The starting design was a 117-residue nanobody modelled against a largely helical face of the PNT domain of bovine transcription factor ETV6. All structures and outcomes described here were computed by prediction, and binding was never measured.

Target sequence: ALRMEEDSIRLPAHLRLQPMFWSRDDVAQWLKWAENEFSLRPIDSNTFEMNGKALLLLTKEDFRYRSPHSGDVLYELLQHILKQR

Starting design: EVQLVESGGGLVQPGRSLTLSCAASGFSISTLIMGWYRQAPGKQRELVAAIDSESSWYADSVKGRFTISRDNAKNSIYLQMNSLRPEDTALYYCAALDVDRNGKKYWGQGTQVTVSS

Residues are numbered sequentially along each chain, without an antibody numbering scheme. The binder's Ile33, Leu47, Ala50 and Trp57 covered a patch formed by target Met20, Met50, Lys53, Ala54, Leu57 and Leu58. Binder Asp52 made a salt bridge with target Lys53, and framework Tyr37 hydrogen-bonded to target Asp62 and the Leu57 backbone. CDR3 lay against target Leu56, Leu57 and Leu58. Each mutant was built on and compared with the template, meaning the best design so far.

The first mutant was Tyr58Trp + Leu97Ile + Lys105Trp. Tyr58 in CDR2 had no stable contact; in CDR3, Leu97 rested on target Leu56, while Lys105 lay against target Leu57 and hydrogen-bonded to the Leu58 backbone. Judged against the template, the combination diminished predicted binding. The mutant could not be placed reliably, leaving the cause unclear.

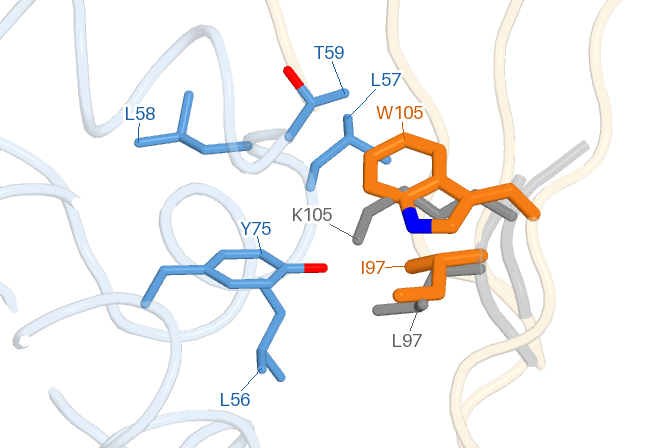
Lys105Trp and Leu97Ile, with old side chains in gray, new ones in orange and target residues, including Leu56, Leu57 and Leu58, in blue. Each close-up shows one of several predicted models, with close polar atoms joined by dashes; some don't hold up in repeat predictions, and the text doesn't count them.

Lys105Ile alone replaced the lysine that had touched target Leu57 and the Leu58 backbone. The resulting binder was predicted to bind about as well as the template. Its placement was uncertain, so the isoleucine's contacts could not be assigned.

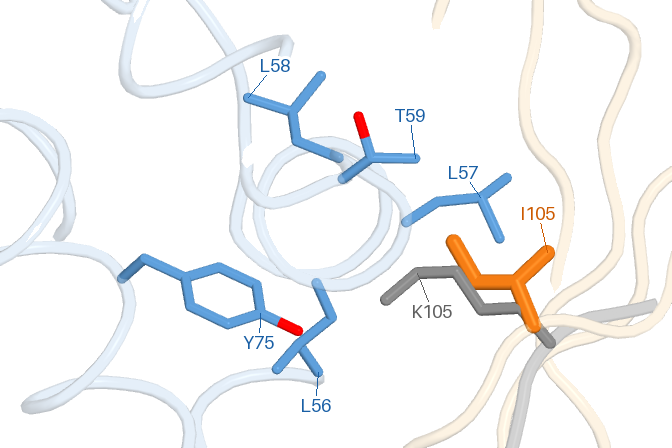
Lys105Ile beside target Leu56, Leu57, Leu58, Thr59 and Tyr75.

Glu54Asp + Leu97Arg + Lys105Ile combined that replacement with changes to CDR2 Glu54, which had no lasting contact, and to the leucine on target Leu56. With these in place, modelled binding was far better, and the mutant became the template. Arg97 hydrogen-bonded to target Gln79 and the Leu56 backbone, Ile105 sat against target Leu57, and Asp54 grazed target Phe21. Arginine's long, hydrogen-donating side chain probably reached polar groups that leucine could not engage, although its contribution was not isolated.

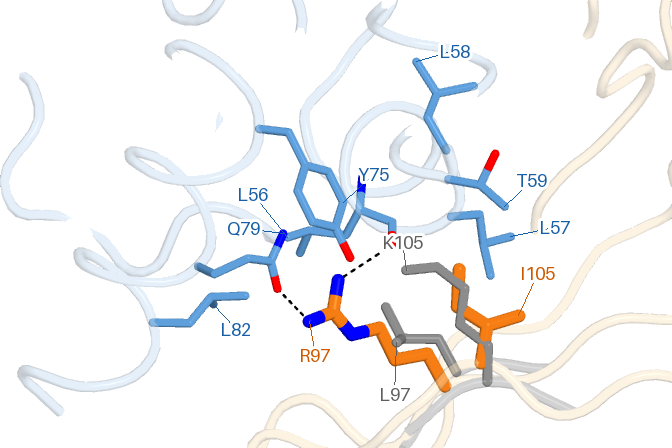
Lys105Ile and Leu97Arg among target residues including Leu56, Leu57 and Gln79.

Asn102Asp + Ile105Asp introduced acids into CDR3, where Asn102 had no regular partner and Ile105 touched target Leu57. The pair was predicted to render the binder far less potent. Neither aspartate engaged the target consistently, though binder Arg101 reached target Lys83. Exchanging a hydrophobic contact for a carboxylate, which is costly to bury beside leucines, was the likeliest cause.

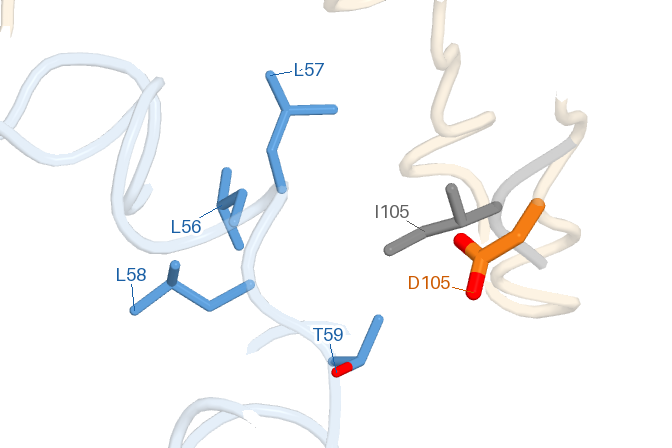
Ile105Asp with target Leu56, Leu57, Leu58 and Thr59.

Val99Phe enlarged a CDR3 residue that only brushed target Leu56. It seemed to matter little for computed binding and was not retained. Phe99 reached target Met20, binder Arg101 engaged target Leu82, and binder Asp60 formed a salt bridge with target Arg24. Binder Ile105, however, lost its packing against target Leu57, which may have offset these gains.

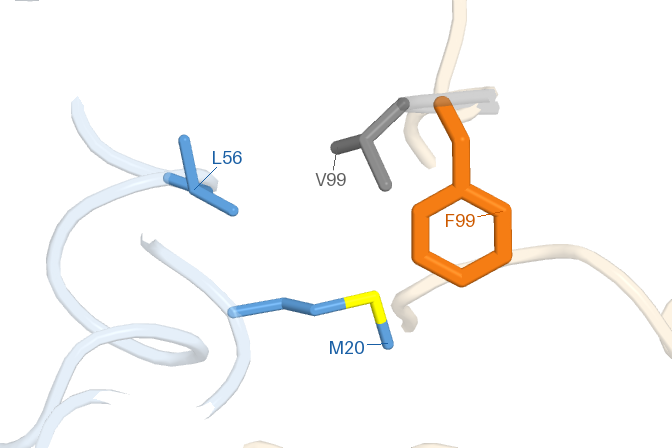
Val99Phe with target Met20 and Leu56.

Ala96Leu altered a CDR3 alanine in marginal contact with target Leu57. Relative to the template, it conferred weaker predicted binding. Leucine made no more of that contact, and although the salt bridge from binder Asp60 to target Arg24 appeared, binder Ile33 and Leu47 lost their packing against target Lys53 and Leu58, respectively. The added bulk may have shifted the binder on the patch.

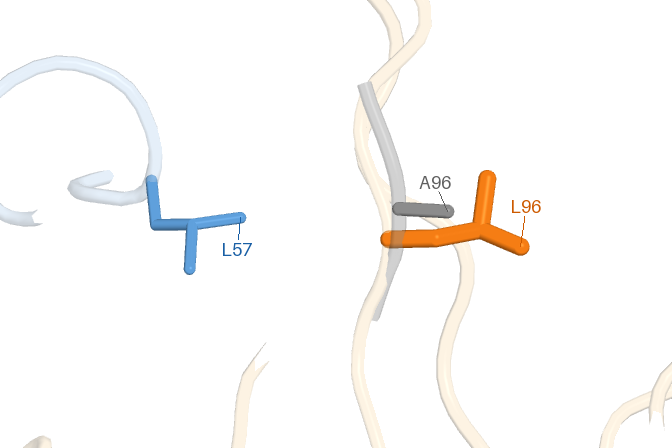
Ala96Leu beside target Leu57.

Ser55Gly + Arg97Ala removed a CDR2 hydroxyl bonded to target Lys53 and the arginine bonded to target Gln79 and the Leu56 backbone. In the model, this made the binder bind worse. Both small residues kept only faint contacts, while binder Val99 and Asp100 gained polar interactions with target Arg85. These apparently did not compensate for the lost hydrogen bonds.

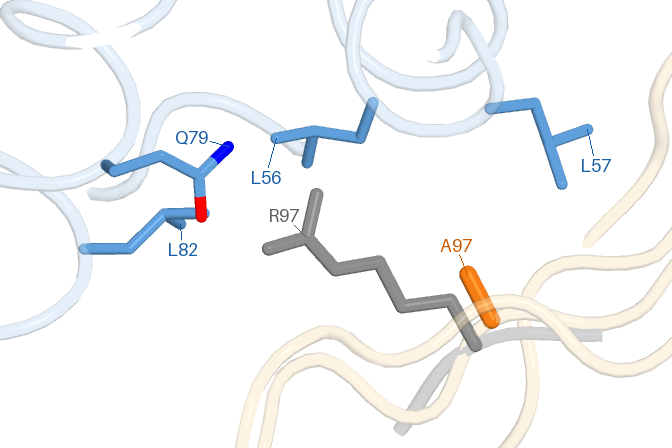
Arg97Ala with target Leu56, Leu57, Gln79 and Leu82.

Ile33Tyr + Asp52Gln + Trp57Asn spanned CDR1 and CDR2. Ile33 had contacted target Met20, Lys53, Leu56 and Leu57, Asp52 had paired with target Lys53, and Trp57 had covered target Met50, Asn51 and Ala54. With these replacements, the binder was expected to bind far worse. No dependable complex emerged. Crowding at position 33, loss of charge and loss of the aromatic surface could each have contributed.

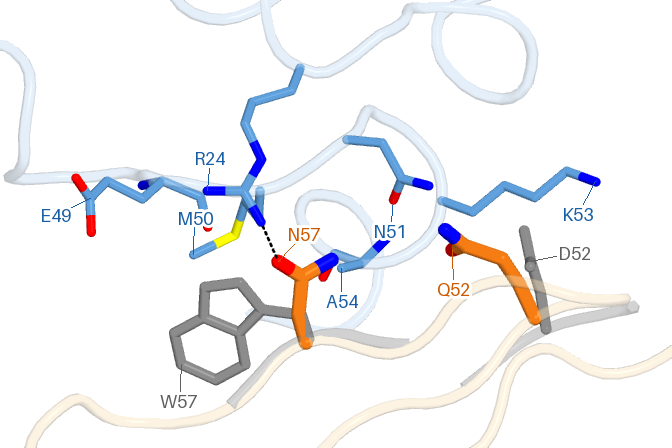
Trp57Asn and Asp52Gln near target Met50, Asn51, Lys53 and Ala54, with the old binder laid onto the new pose.

Ala50Leu + Ala96Tyr enlarged a CDR2 alanine resting on target Ala54 and the CDR3 alanine bordering target Leu57. The prediction was a far less potent binder than the template. Its orientation was unresolved, but these positions may have had too little room for large side chains.

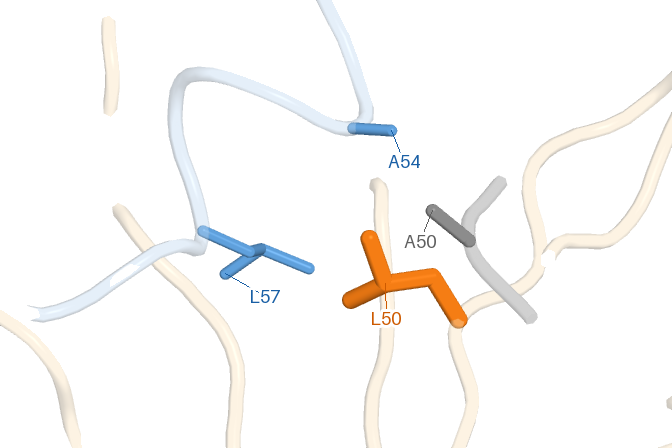
Ala50Leu with target Ala54 and Leu57.

Met34Phe + Gly35Ile changed adjacent CDR1 residues, each in slight contact with target Leu57. The pair seemed to hurt modelled binding severely. No reliable arrangement was found; the larger residues may have obstructed the target's approach or disturbed the nanobody's own packing.

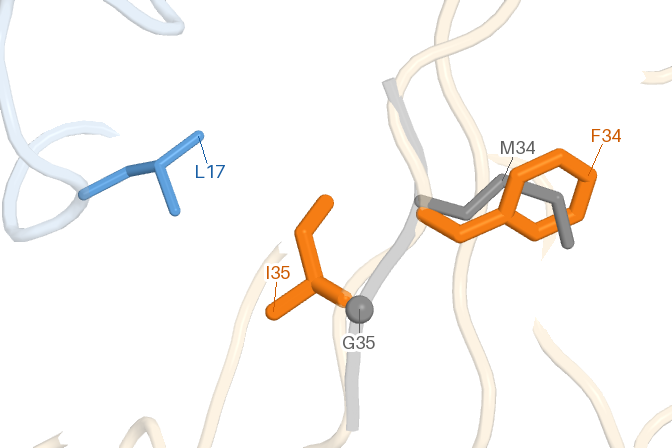
Gly35Ile and Met34Phe with target Leu17, the old binder superimposed on the new pose.

Ala96Val placed a branched side chain at the alanine that skirted target Leu57. Judged against the template, it reduced predicted binding. Val96 still only grazed that leucine. Despite some new contacts elsewhere, binder Arg97 lost its hydrogen bond to target Gln79, and binder Leu47 came away from target Leu58. Together with Ala96Leu, this suggested that even modest bulk here displaced neighbouring contacts.

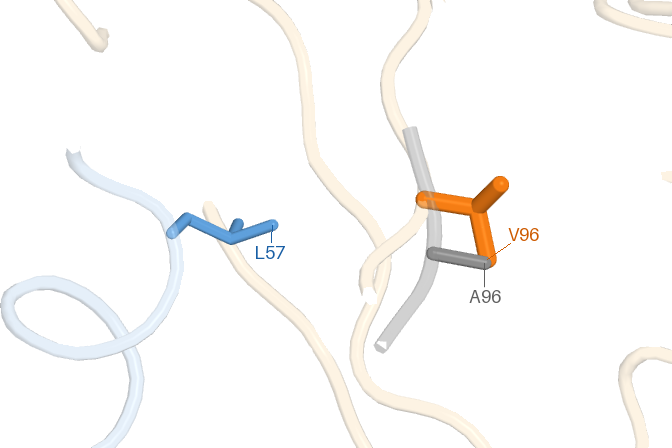
Ala96Val beside target Leu57.

Ser55Gly + Gly103Pro replaced the serine bonded to target Lys53 and a CDR3 glycine without a stable contact. The pair made the binder bind far better in the prediction and was carried into the template. Pro103 lay against target Gln79. In CDR2, Asp54 now contacted target Phe21 and formed a salt bridge with target Lys53, and the Ser56 backbone hydrogen-bonded to target Asn51. Glycine may have let CDR2 settle closer while proline stiffened CDR3. Neither was tested alone, and Ser55Gly had earlier appeared in a lower-ranked mutant.

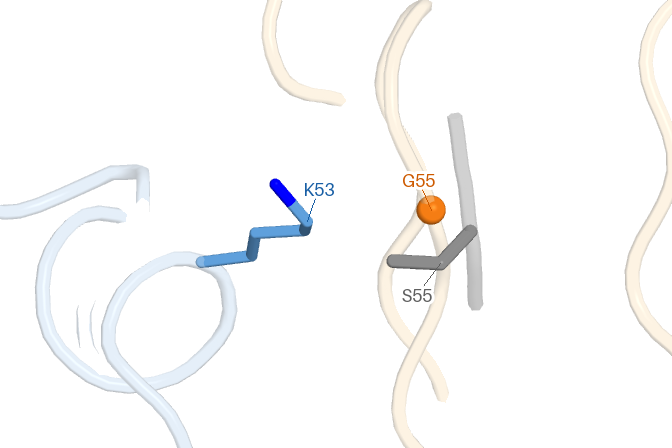
Ser55Gly beside target Lys53.

Asp52Asn + Asp54Glu + Lys104Leu altered the aspartates paired with target Lys53 and a CDR3 lysine that had no consistent partner. With these in place, predicted binding was far worse. Asn52 still touched target Lys53 and Glu54 target Phe21, but the salt bridges disappeared, as did the bond from binder Ser56 to target Asn51. Added packing elsewhere apparently could not substitute for well-placed negative charge around the target lysine.

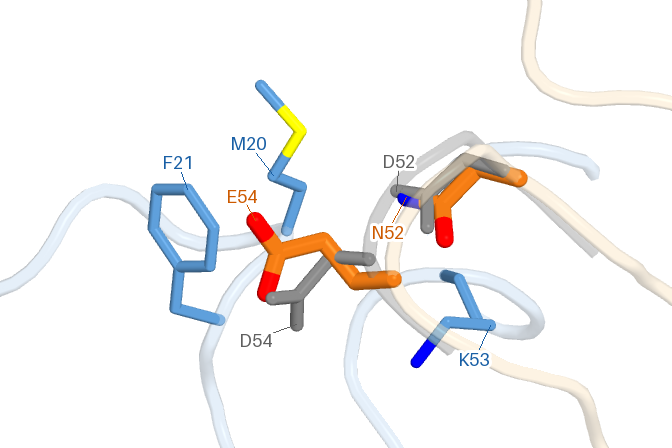
Asp52Asn and Asp54Glu with target Met20, Phe21 and Lys53.

Asp54Ser + Asn102Asp + Pro103Ala replaced the aspartate on target Phe21 and Lys53, an unengaged asparagine, and the proline on target Gln79. The set left the binder about equally potent in the model, and the template was kept. Ser54 hydrogen-bonded to target Lys53, and Ala103 preserved the contact with target Gln79. A neutral polar residue thus appeared acceptable at position 54 while Asp52 remained. The tolerance of Asn102Asp here also pointed to Ile105Asp as the liability in their earlier pairing.

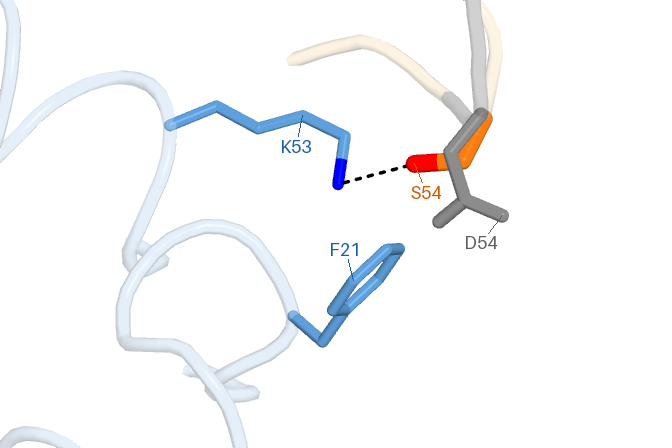
Asp54Ser with target Phe21 and Lys53.

Tyr58Leu changed a CDR2 residue that made no sustained contact with the target. It seemed to help predicted binding slightly, and the mutant became the template. The new leucine did not engage the target either, but binder Tyr37 and Ala50 gained packing against target Asp62 and Ala54, respectively. Any benefit was presumably indirect.

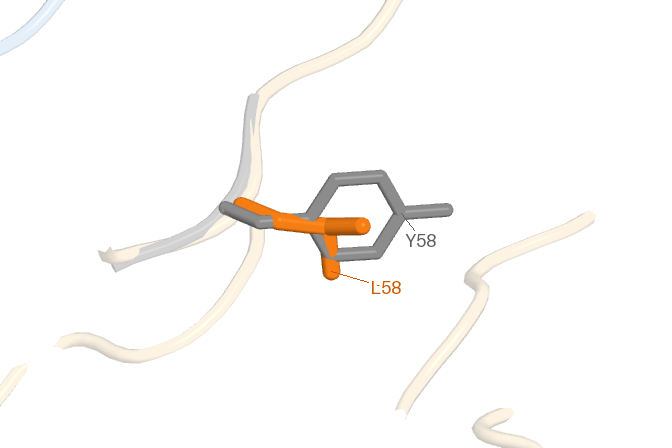
Tyr58Leu, with no target residue close enough to be drawn.

Arg97Ala + Pro103Asn removed the arginine bonded to target Gln79 and the Leu56 backbone, along with a proline that now only skimmed target Tyr75 and Gln79. Compared with the template, the pair conferred slightly weaker computed binding. Ala97 made little contact, but Asn103 hydrogen-bonded to the target Leu56 backbone and lay against target Leu56 and Leu82. It may thereby have taken over part of the arginine's role.

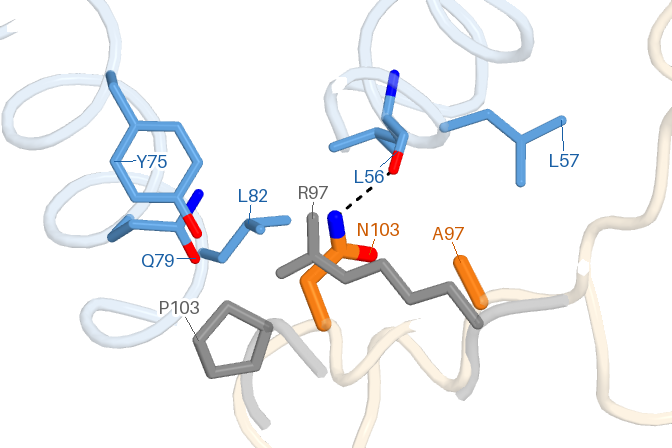
Arg97Ala and Pro103Asn among target residues including Leu56, Gln79 and Leu82.

Asp54Phe + Arg97Trp put aromatic rings in place of the aspartate paired with target Lys53 and the arginine bonded to target Leu56 and Gln79. This was predicted to make the binder bind far worse. Phe54 met target Met20 and Phe21, and Trp97 met target Leu56 and Leu82, but the polar interactions at both positions were gone. Since smaller residues had cost less at these sites in other mutants, bulk may have compounded the loss.

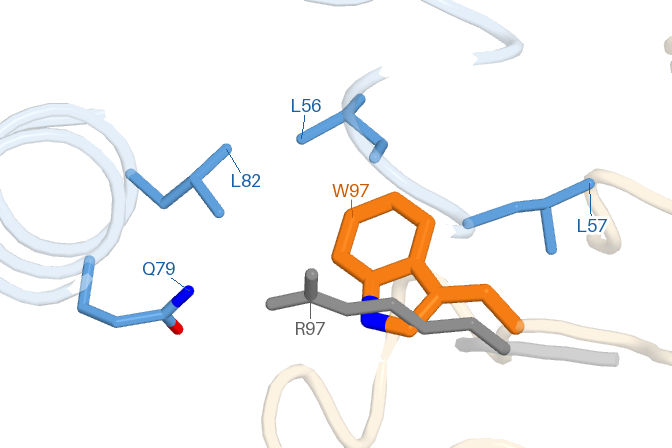
Arg97Trp with target Leu56, Leu57, Gln79 and Leu82.

Arg97Val + Pro103Gly exchanged the same hydrogen-bonding arginine and the proline bordering target Tyr75 and Gln79. The pair was expected to render the binder slightly less potent than the template. Val97 rested on target Leu57, and Gly103 scarcely reached target Gln79. Binder Ile105 left target Leu57, and framework Arg45 lost its bonds to target Thr59 and Asp62. New contacts from binder Ile33, Trp57 and Trp107 may have softened the loss.

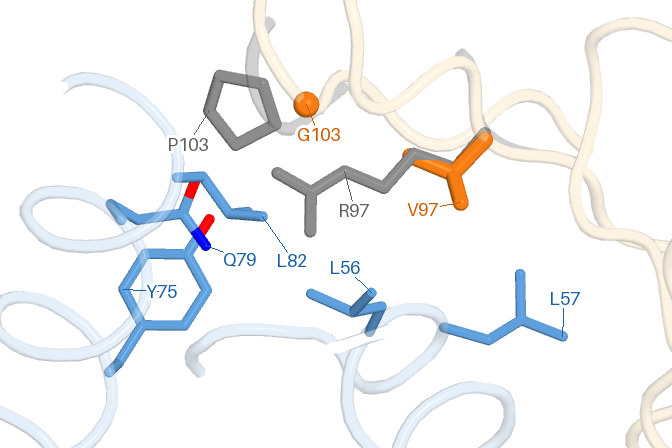
Arg97Val and Pro103Gly among target residues including Leu57, Tyr75 and Gln79.

The highest-ranked design of the series carried Glu54Asp + Ser55Gly + Tyr58Leu + Leu97Arg + Gly103Pro + Lys105Ile. Its predicted binding was far better than that of the starting design, and its interface was modelled with confidence.

Final design: EVQLVESGGGLVQPGRSLTLSCAASGFSISTLIMGWYRQAPGKQRELVAAIDSDGSWLADSVKGRFTISRDNAKNSIYLQMNSLRPEDTALYYCAARDVDRNPKIYWGQGTQVTVSS

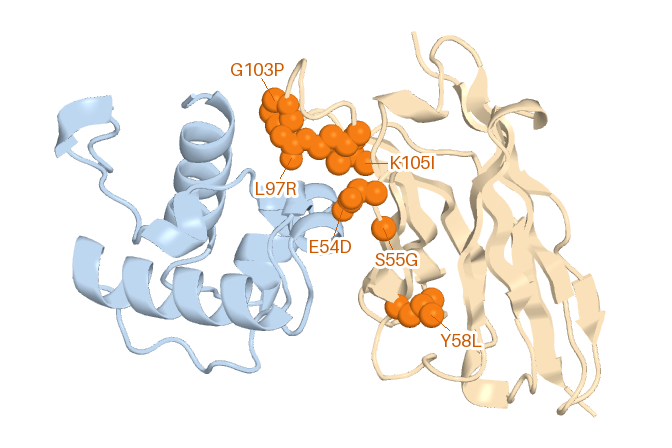
The final complex, with the target in pale blue, the binder in pale orange and side chains differing from the start as orange spheres.

Overall, the predictions favored a binder that covered the target's hydrophobic patch around Ala54, Leu56, Leu57 and Leu58 while satisfying the polar groups beside it. Aliphatic side chains at binder positions 33, 47, 99 and 105, with tryptophan at 57, supplied the cover. Target Lys53 was best matched by aspartate at binder position 52 and a short polar residue, aspartate or serine, at 54. Arginine at binder position 97 reached target Gln79 and the Leu56 backbone, while framework Tyr37 and Arg45 engaged target Asp62. Binder Gly55 and Pro103 were favored as a pair, and leucine at binder position 58 by a small margin.

The predictions disfavored enlarging binder Ala96, the clearest restriction because it was tested alone. Combined replacements further argued against bulk at binder positions 33 to 35 and 50, an acid at 105, aromatic rings at 54 and 97, and loss of the salt bridges to target Lys53.